Side-chain replacements in a minibinder against a putative dihydroxyacetone kinase regulator

The target is a putative dihydroxyacetone kinase regulator from Bacillota.

Target sequence: MSDSLITKRALANALKELMTEYPLNKITVGDIVERCNMNRKSFYYHFKDKYDLVNWIYYTEFVANFKEELIDSEWDFIEDICVFFYKNKAFYRNALQITGQNSFYEYFGEVLSPFILIYFESIFEESKNRNFYVTFFTDAFRTSISRWLLEGAKIPPEEFVGLIKSAVTGAAVKIVKELEQSIL

Starting binder sequence: SSDELVFALLILMAMLDIDAFRYFFKLYKENGRKLTKEQFAEMVARFKEWYRENAAEYGFPLL

All structures and binding changes described here are computed predictions, not measurements.

1. Y58F is predicted to bind on a level with the template, meaning the best design so far, here the starting binder. In binder helix 3, Y58 rests against target K165, and phenylalanine keeps that contact while also reaching target G162. The hydroxyl appears dispensable, but removing it brings no clear advantage, and Y58 stays.

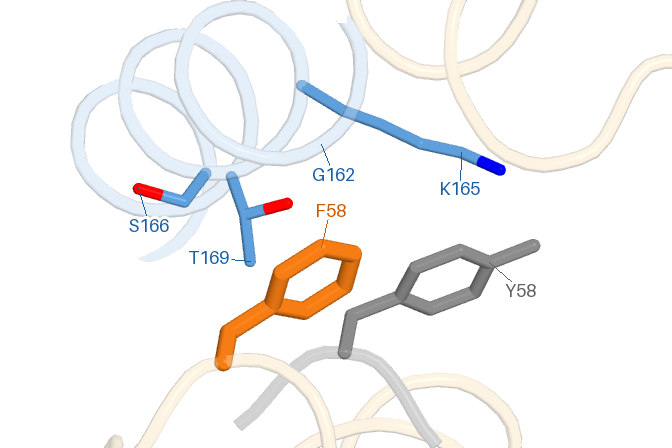
Y58F, with the old side chain in gray, the new one in orange and target G162, K165, S166 and T169 in blue. Only one of the repeated predictions is pictured each time, with dashes for its possible hydrogen bonds; only those that persist from model to model count as bonds in the text.

2. Against the template, L12H ties on predicted affinity. L12, in binder helix 1, lies against target V168, A171 and A172. Histidine holds these and adds target I175, while binder L9 loses touch with target A172. The gain and loss may offset each other, and the template keeps leucine.

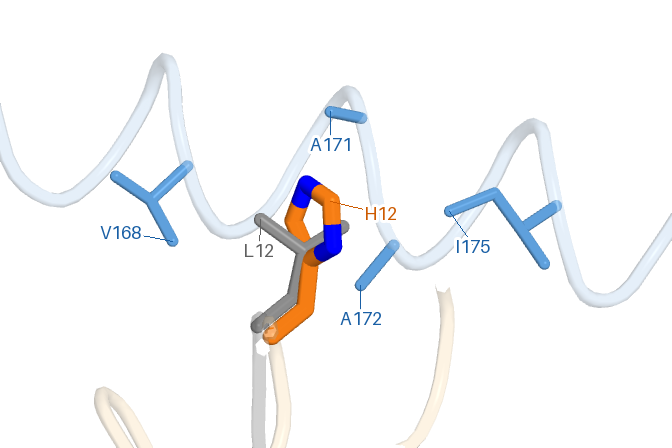
L12H with target V168, A171, A172 and I175.

3. For K29R, computed affinity is similar to the template's. Lysine and arginine at this helix 2 position both only graze target E126, so exchanging one positive charge for another probably matters little. Elsewhere, binder M15 trades packing against target F137 for packing against target W75. The replacement is not kept.

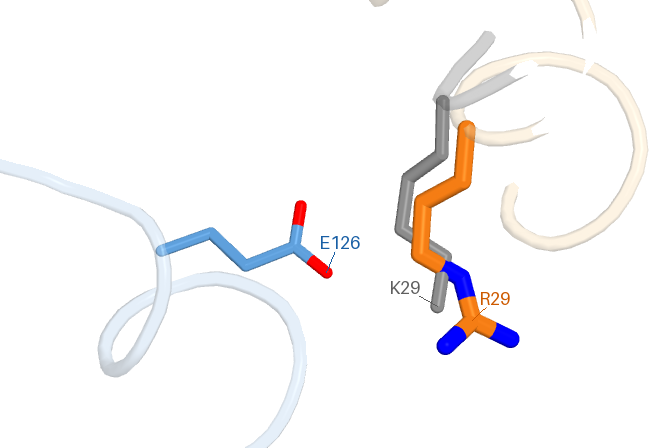
K29R with target E126.

4. F47W is expected to fall behind the template in binding. From helix 3, F47 covers a nonpolar patch formed by target A172, V173 and V176. The variant cannot be placed reliably, so its contacts are unknown, but the larger indole may fit poorly where a phenyl ring sits well.

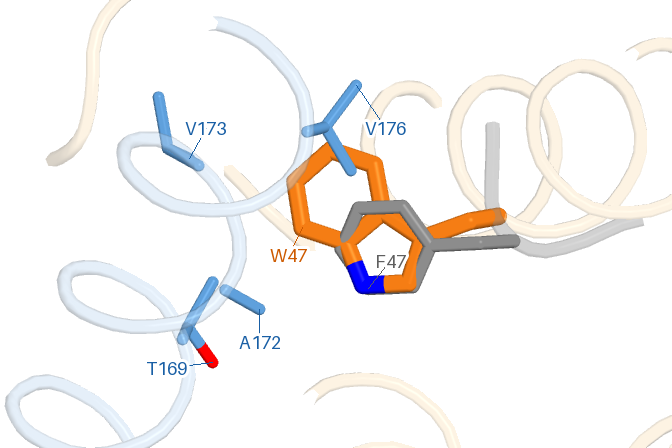
F47W with target T169, A172, V173 and V176.

5. M15V loses to the template on predicted affinity. M15, late in helix 1, makes a backbone hydrogen bond to target W75 and nestles against target F120, F137 and V168. The valine variant's position is uncertain. A short, branched side chain plausibly cannot follow this surface as flexible methionine does.

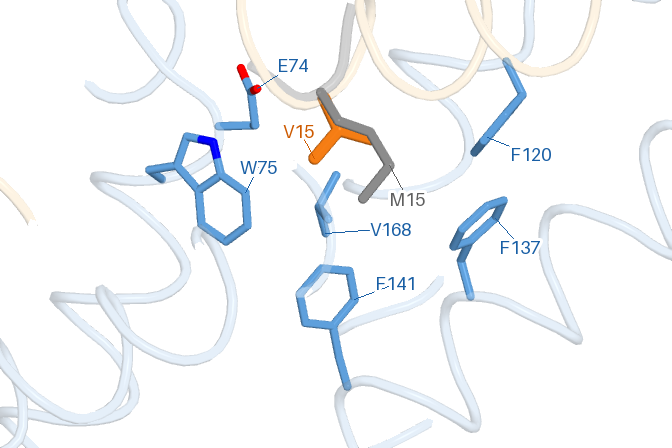
M15V with target W75, F120, F137, F141 and V168.

6. With D17P, computed affinity is far lower than the template's. D17 sits in the loop between helices 1 and 2 and only brushes target D72 and S73. Such slight contacts do not explain the loss, and the variant has no dependable bound structure. Proline may distort the turn by restricting its backbone.

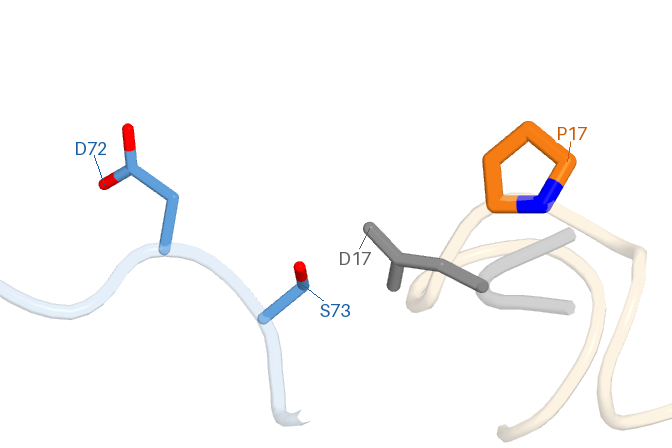
D17P superimposed on the template's pose, with target D72 and S73.

7. If A8R is tested, it is expected to come out far behind the template. A8, in helix 1, makes only marginal contact with target I175, and no trustworthy arrangement emerges for arginine. Since nearby binder residues meet hydrophobic parts of the target, a long, charged side chain may find neither room nor water here.

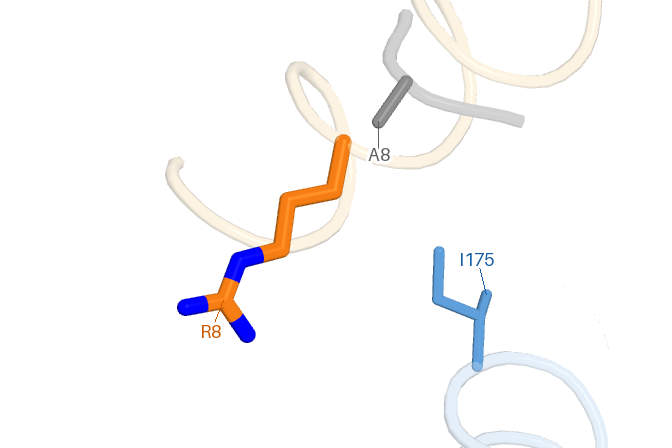
A8R with target I175.

8. Against the template, I18K wins on predicted affinity. I18, at the start of helix 2, has no consistent contact with the target. Lysine donates a hydrogen bond to the backbone of target D72 and forms a salt bridge with target E121, although binder M15 slips off target F137. A flexible, positive side chain seems to suit this acidic region. The I18K variant becomes the template.

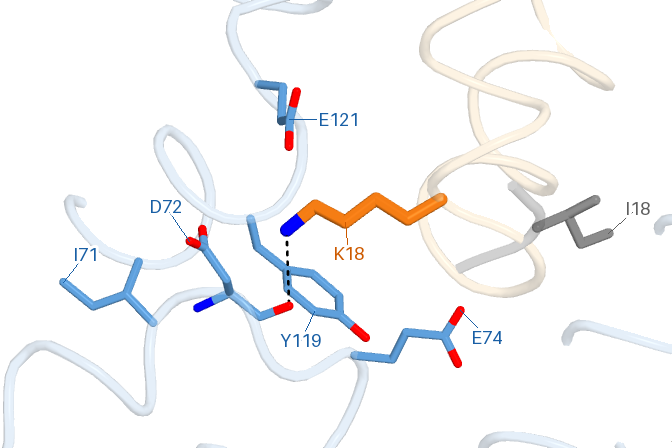
I18K with target I71, D72, E74, Y119 and E121.

9. For L16F, modelled affinity is far lower than that of the new template. L16 ends helix 1 and leans on target V168, whereas the phenylalanine variant cannot be positioned with confidence. Both residues are hydrophobic, which suggests that the size and shape of leucine matter.

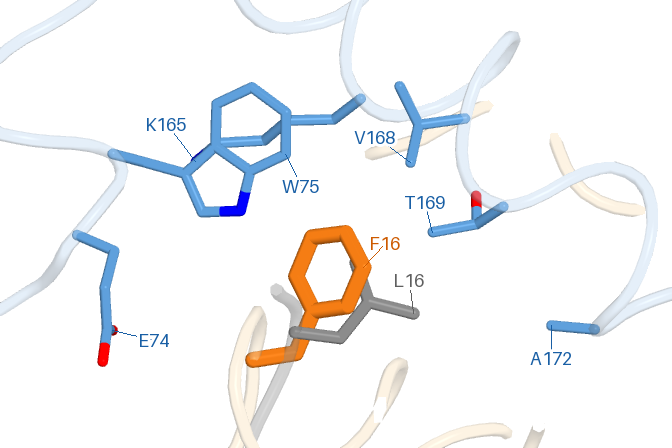
L16F with target W75, K165, V168 and T169.

10. M15Y is predicted to trail the template in binding. Tyrosine preserves the backbone hydrogen bond to target W75 and the packing against target W75, F120 and V168, and it adds target Y119 and F137. The contacts therefore do not explain the loss. Like valine, the rigid ring may adapt to the site less well than methionine.

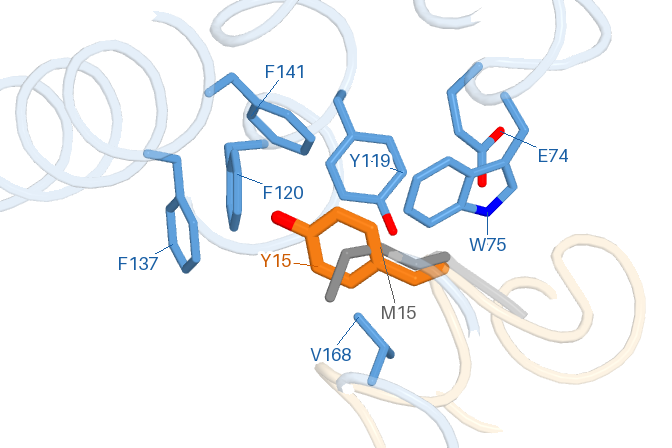
M15Y with target W75, Y119, F120, F137 and V168.

11. Set against the template, A14L loses on computed affinity. The methyl group of A14, in helix 1, meets the ring of target F120. Where leucine would lie is uncertain, but its extra bulk may hold the helix away from a surface that alanine approaches closely.

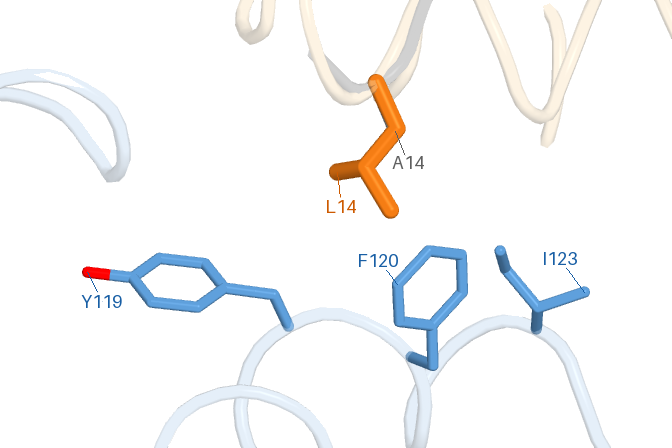
A14L with target Y119, F120 and I123.

12. L16N has a far lower predicted affinity than the template. It removes the leucine that touches target V168, and no reliable binding geometry results. Asparagine is near leucine in size but polar, so this step and L16F together suggest a need for both nonpolar character and a particular shape.

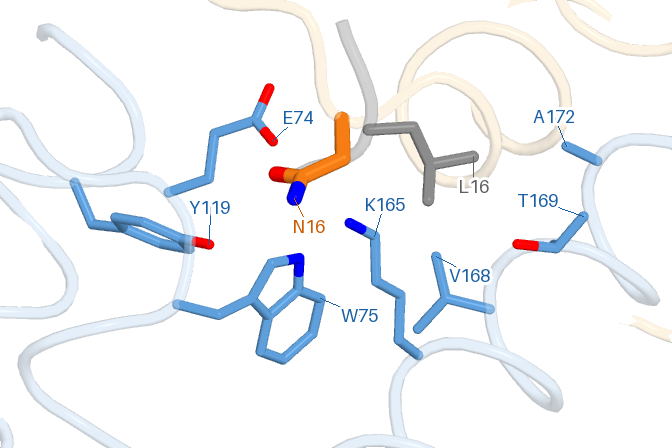
L16N superimposed on the template's pose, with target W75, K165, V168 and T169.

13. L10R is expected to fall far behind the template in binding. L10, in helix 1, scarcely reaches target I123, and the variant's placement is unresolved, so direct contacts leave the result unexplained. The leucine may support the binder's own hydrophobic core, where a charge would be costly.

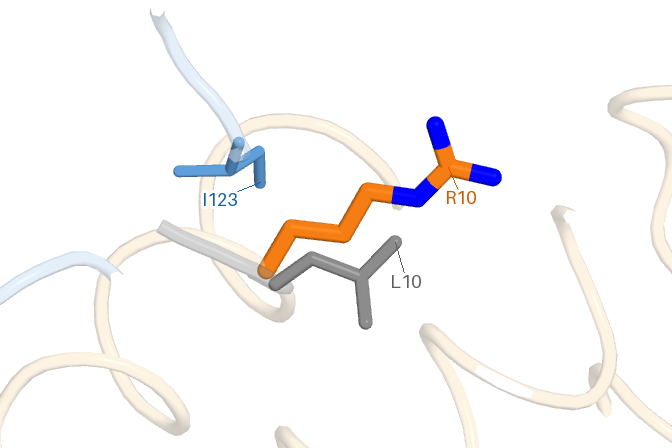
L10R superimposed on the template's pose, with target I123.

14. Against the template, L16Y loses heavily on predicted affinity. Leucine's contact with target V168 again gives way to an uncertain complex. With phenylalanine, asparagine and tyrosine all strongly disfavored, the simplest inference is a snug, nonpolar site that accepts neither an aromatic ring nor an amide.

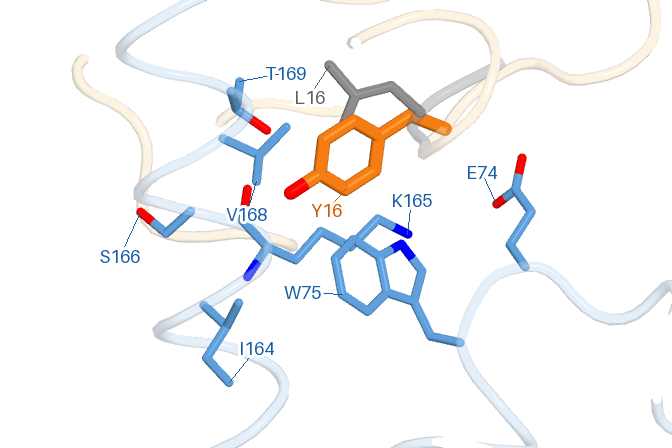
L16Y superimposed on the template's pose, with target W75, I164, K165, V168 and T169.

15. For Y51H, computed affinity is lower than the template's. Y51, in helix 3, presses against target T169 and V173, which histidine only skims. Binder A14 also loses its contact with target F120. The smaller, more polar ring probably covers this part of the target helix less well, and Y51 stays.

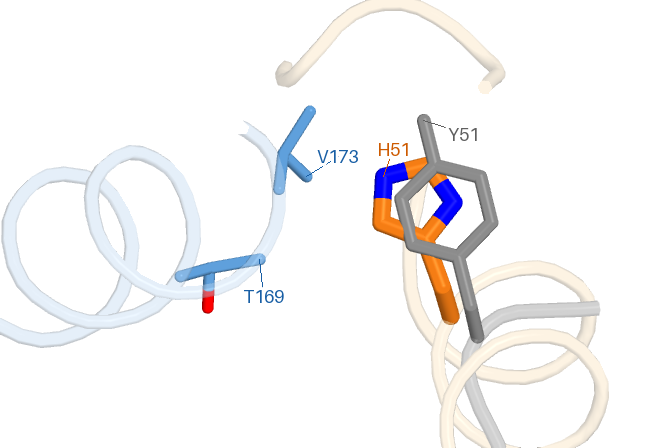
Y51H with target T169 and V173.

16. If L63D is tested, it is expected to come out ahead of the template. L63, at the tip of the binder's C-terminal tail, touches target V173, whereas aspartate has no lasting target contact. Meanwhile binder F60 picks up target V173, binder P61 gains a backbone hydrogen bond to target K177, and binder K18 meets target E74. The benefit appears indirect, perhaps because a water-facing end lets the tail settle differently. The template becomes I18K/L63D.

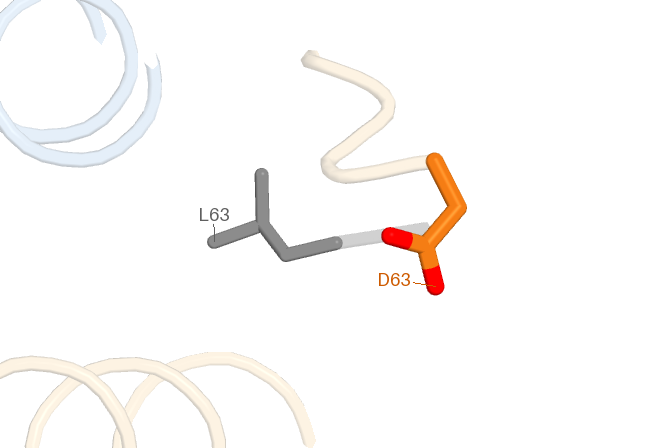
L63D, with the earlier binder superimposed on the new pose and no target residue near enough to be drawn.

17. Against the template, F40K wins by a wide margin on predicted affinity. In the template, F40 of helix 3 touches only target I183, while lysine lies along both target L179 and I183. Binder V6, V44 and F60 also gain contacts with target L179, V176 and S166, respectively. K40 forms no salt bridge with the target, so the gain may come from its slim hydrocarbon stem allowing closer packing than the ring does. The replacement is kept.

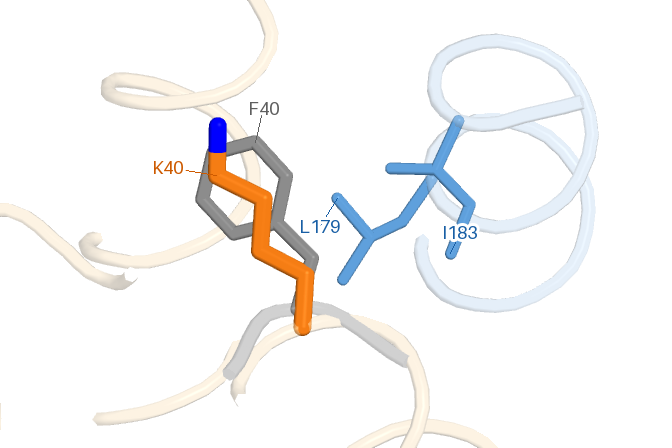
F40K with target L179 and I183.

The best design of the series is I18K/F40K/L63D, which ranks far above the starting binder in predicted binding and has a confidently modelled interface.

Final binder sequence: SSDELVFALLILMAMLDKDAFRYFFKLYKENGRKLTKEQKAEMVARFKEWYRENAAEYGFPLD

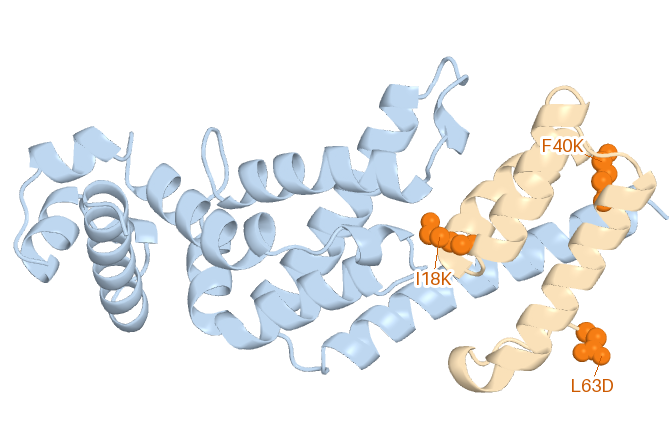
The whole final complex, with the target in pale blue, the binder in pale orange and the I18K/F40K/L63D side chains as orange spheres.

For this target, the predictions favor a closely fitted hydrophobic center. In binder helix 1, L5, L9, L12 and L16 follow the target helix from V168 to L179, while binder F7, I11, A14 and M15 meet a largely aromatic surface that includes target W75, F120, F124 and F137. Among the residues compared, the binder does best with small alanine at 8 and 14, leucine at 10 and 16, and flexible methionine at 15. Binder F21 and F25 extend the interface over target I123, and the rings of binder F47, W50, Y51, Y58 and F60 line the target from K165 to V176. Phenylalanine is preferred to tryptophan at 47, and tyrosine to histidine at 51, whereas L12H, K29R and Y58F are tolerated.

Around that center, the predictions favor charged side chains on the binder: lysine at 18 beside the target's acidic D72 to E74 stretch, lysine at 40 along target L179 and I183, and aspartate at 63. In the final model, the salt bridges run from binder R22 to target D72 and E121, and from binder K48 to target E180. The changes to avoid are arginine at 8 or 10, added bulk at 14, valine or tyrosine at 15, an aromatic ring or amide at 16, and proline at 17. Positions 8, 10 and 17 hardly contact the target, so slight contact is no assurance that a residue can be freely replaced.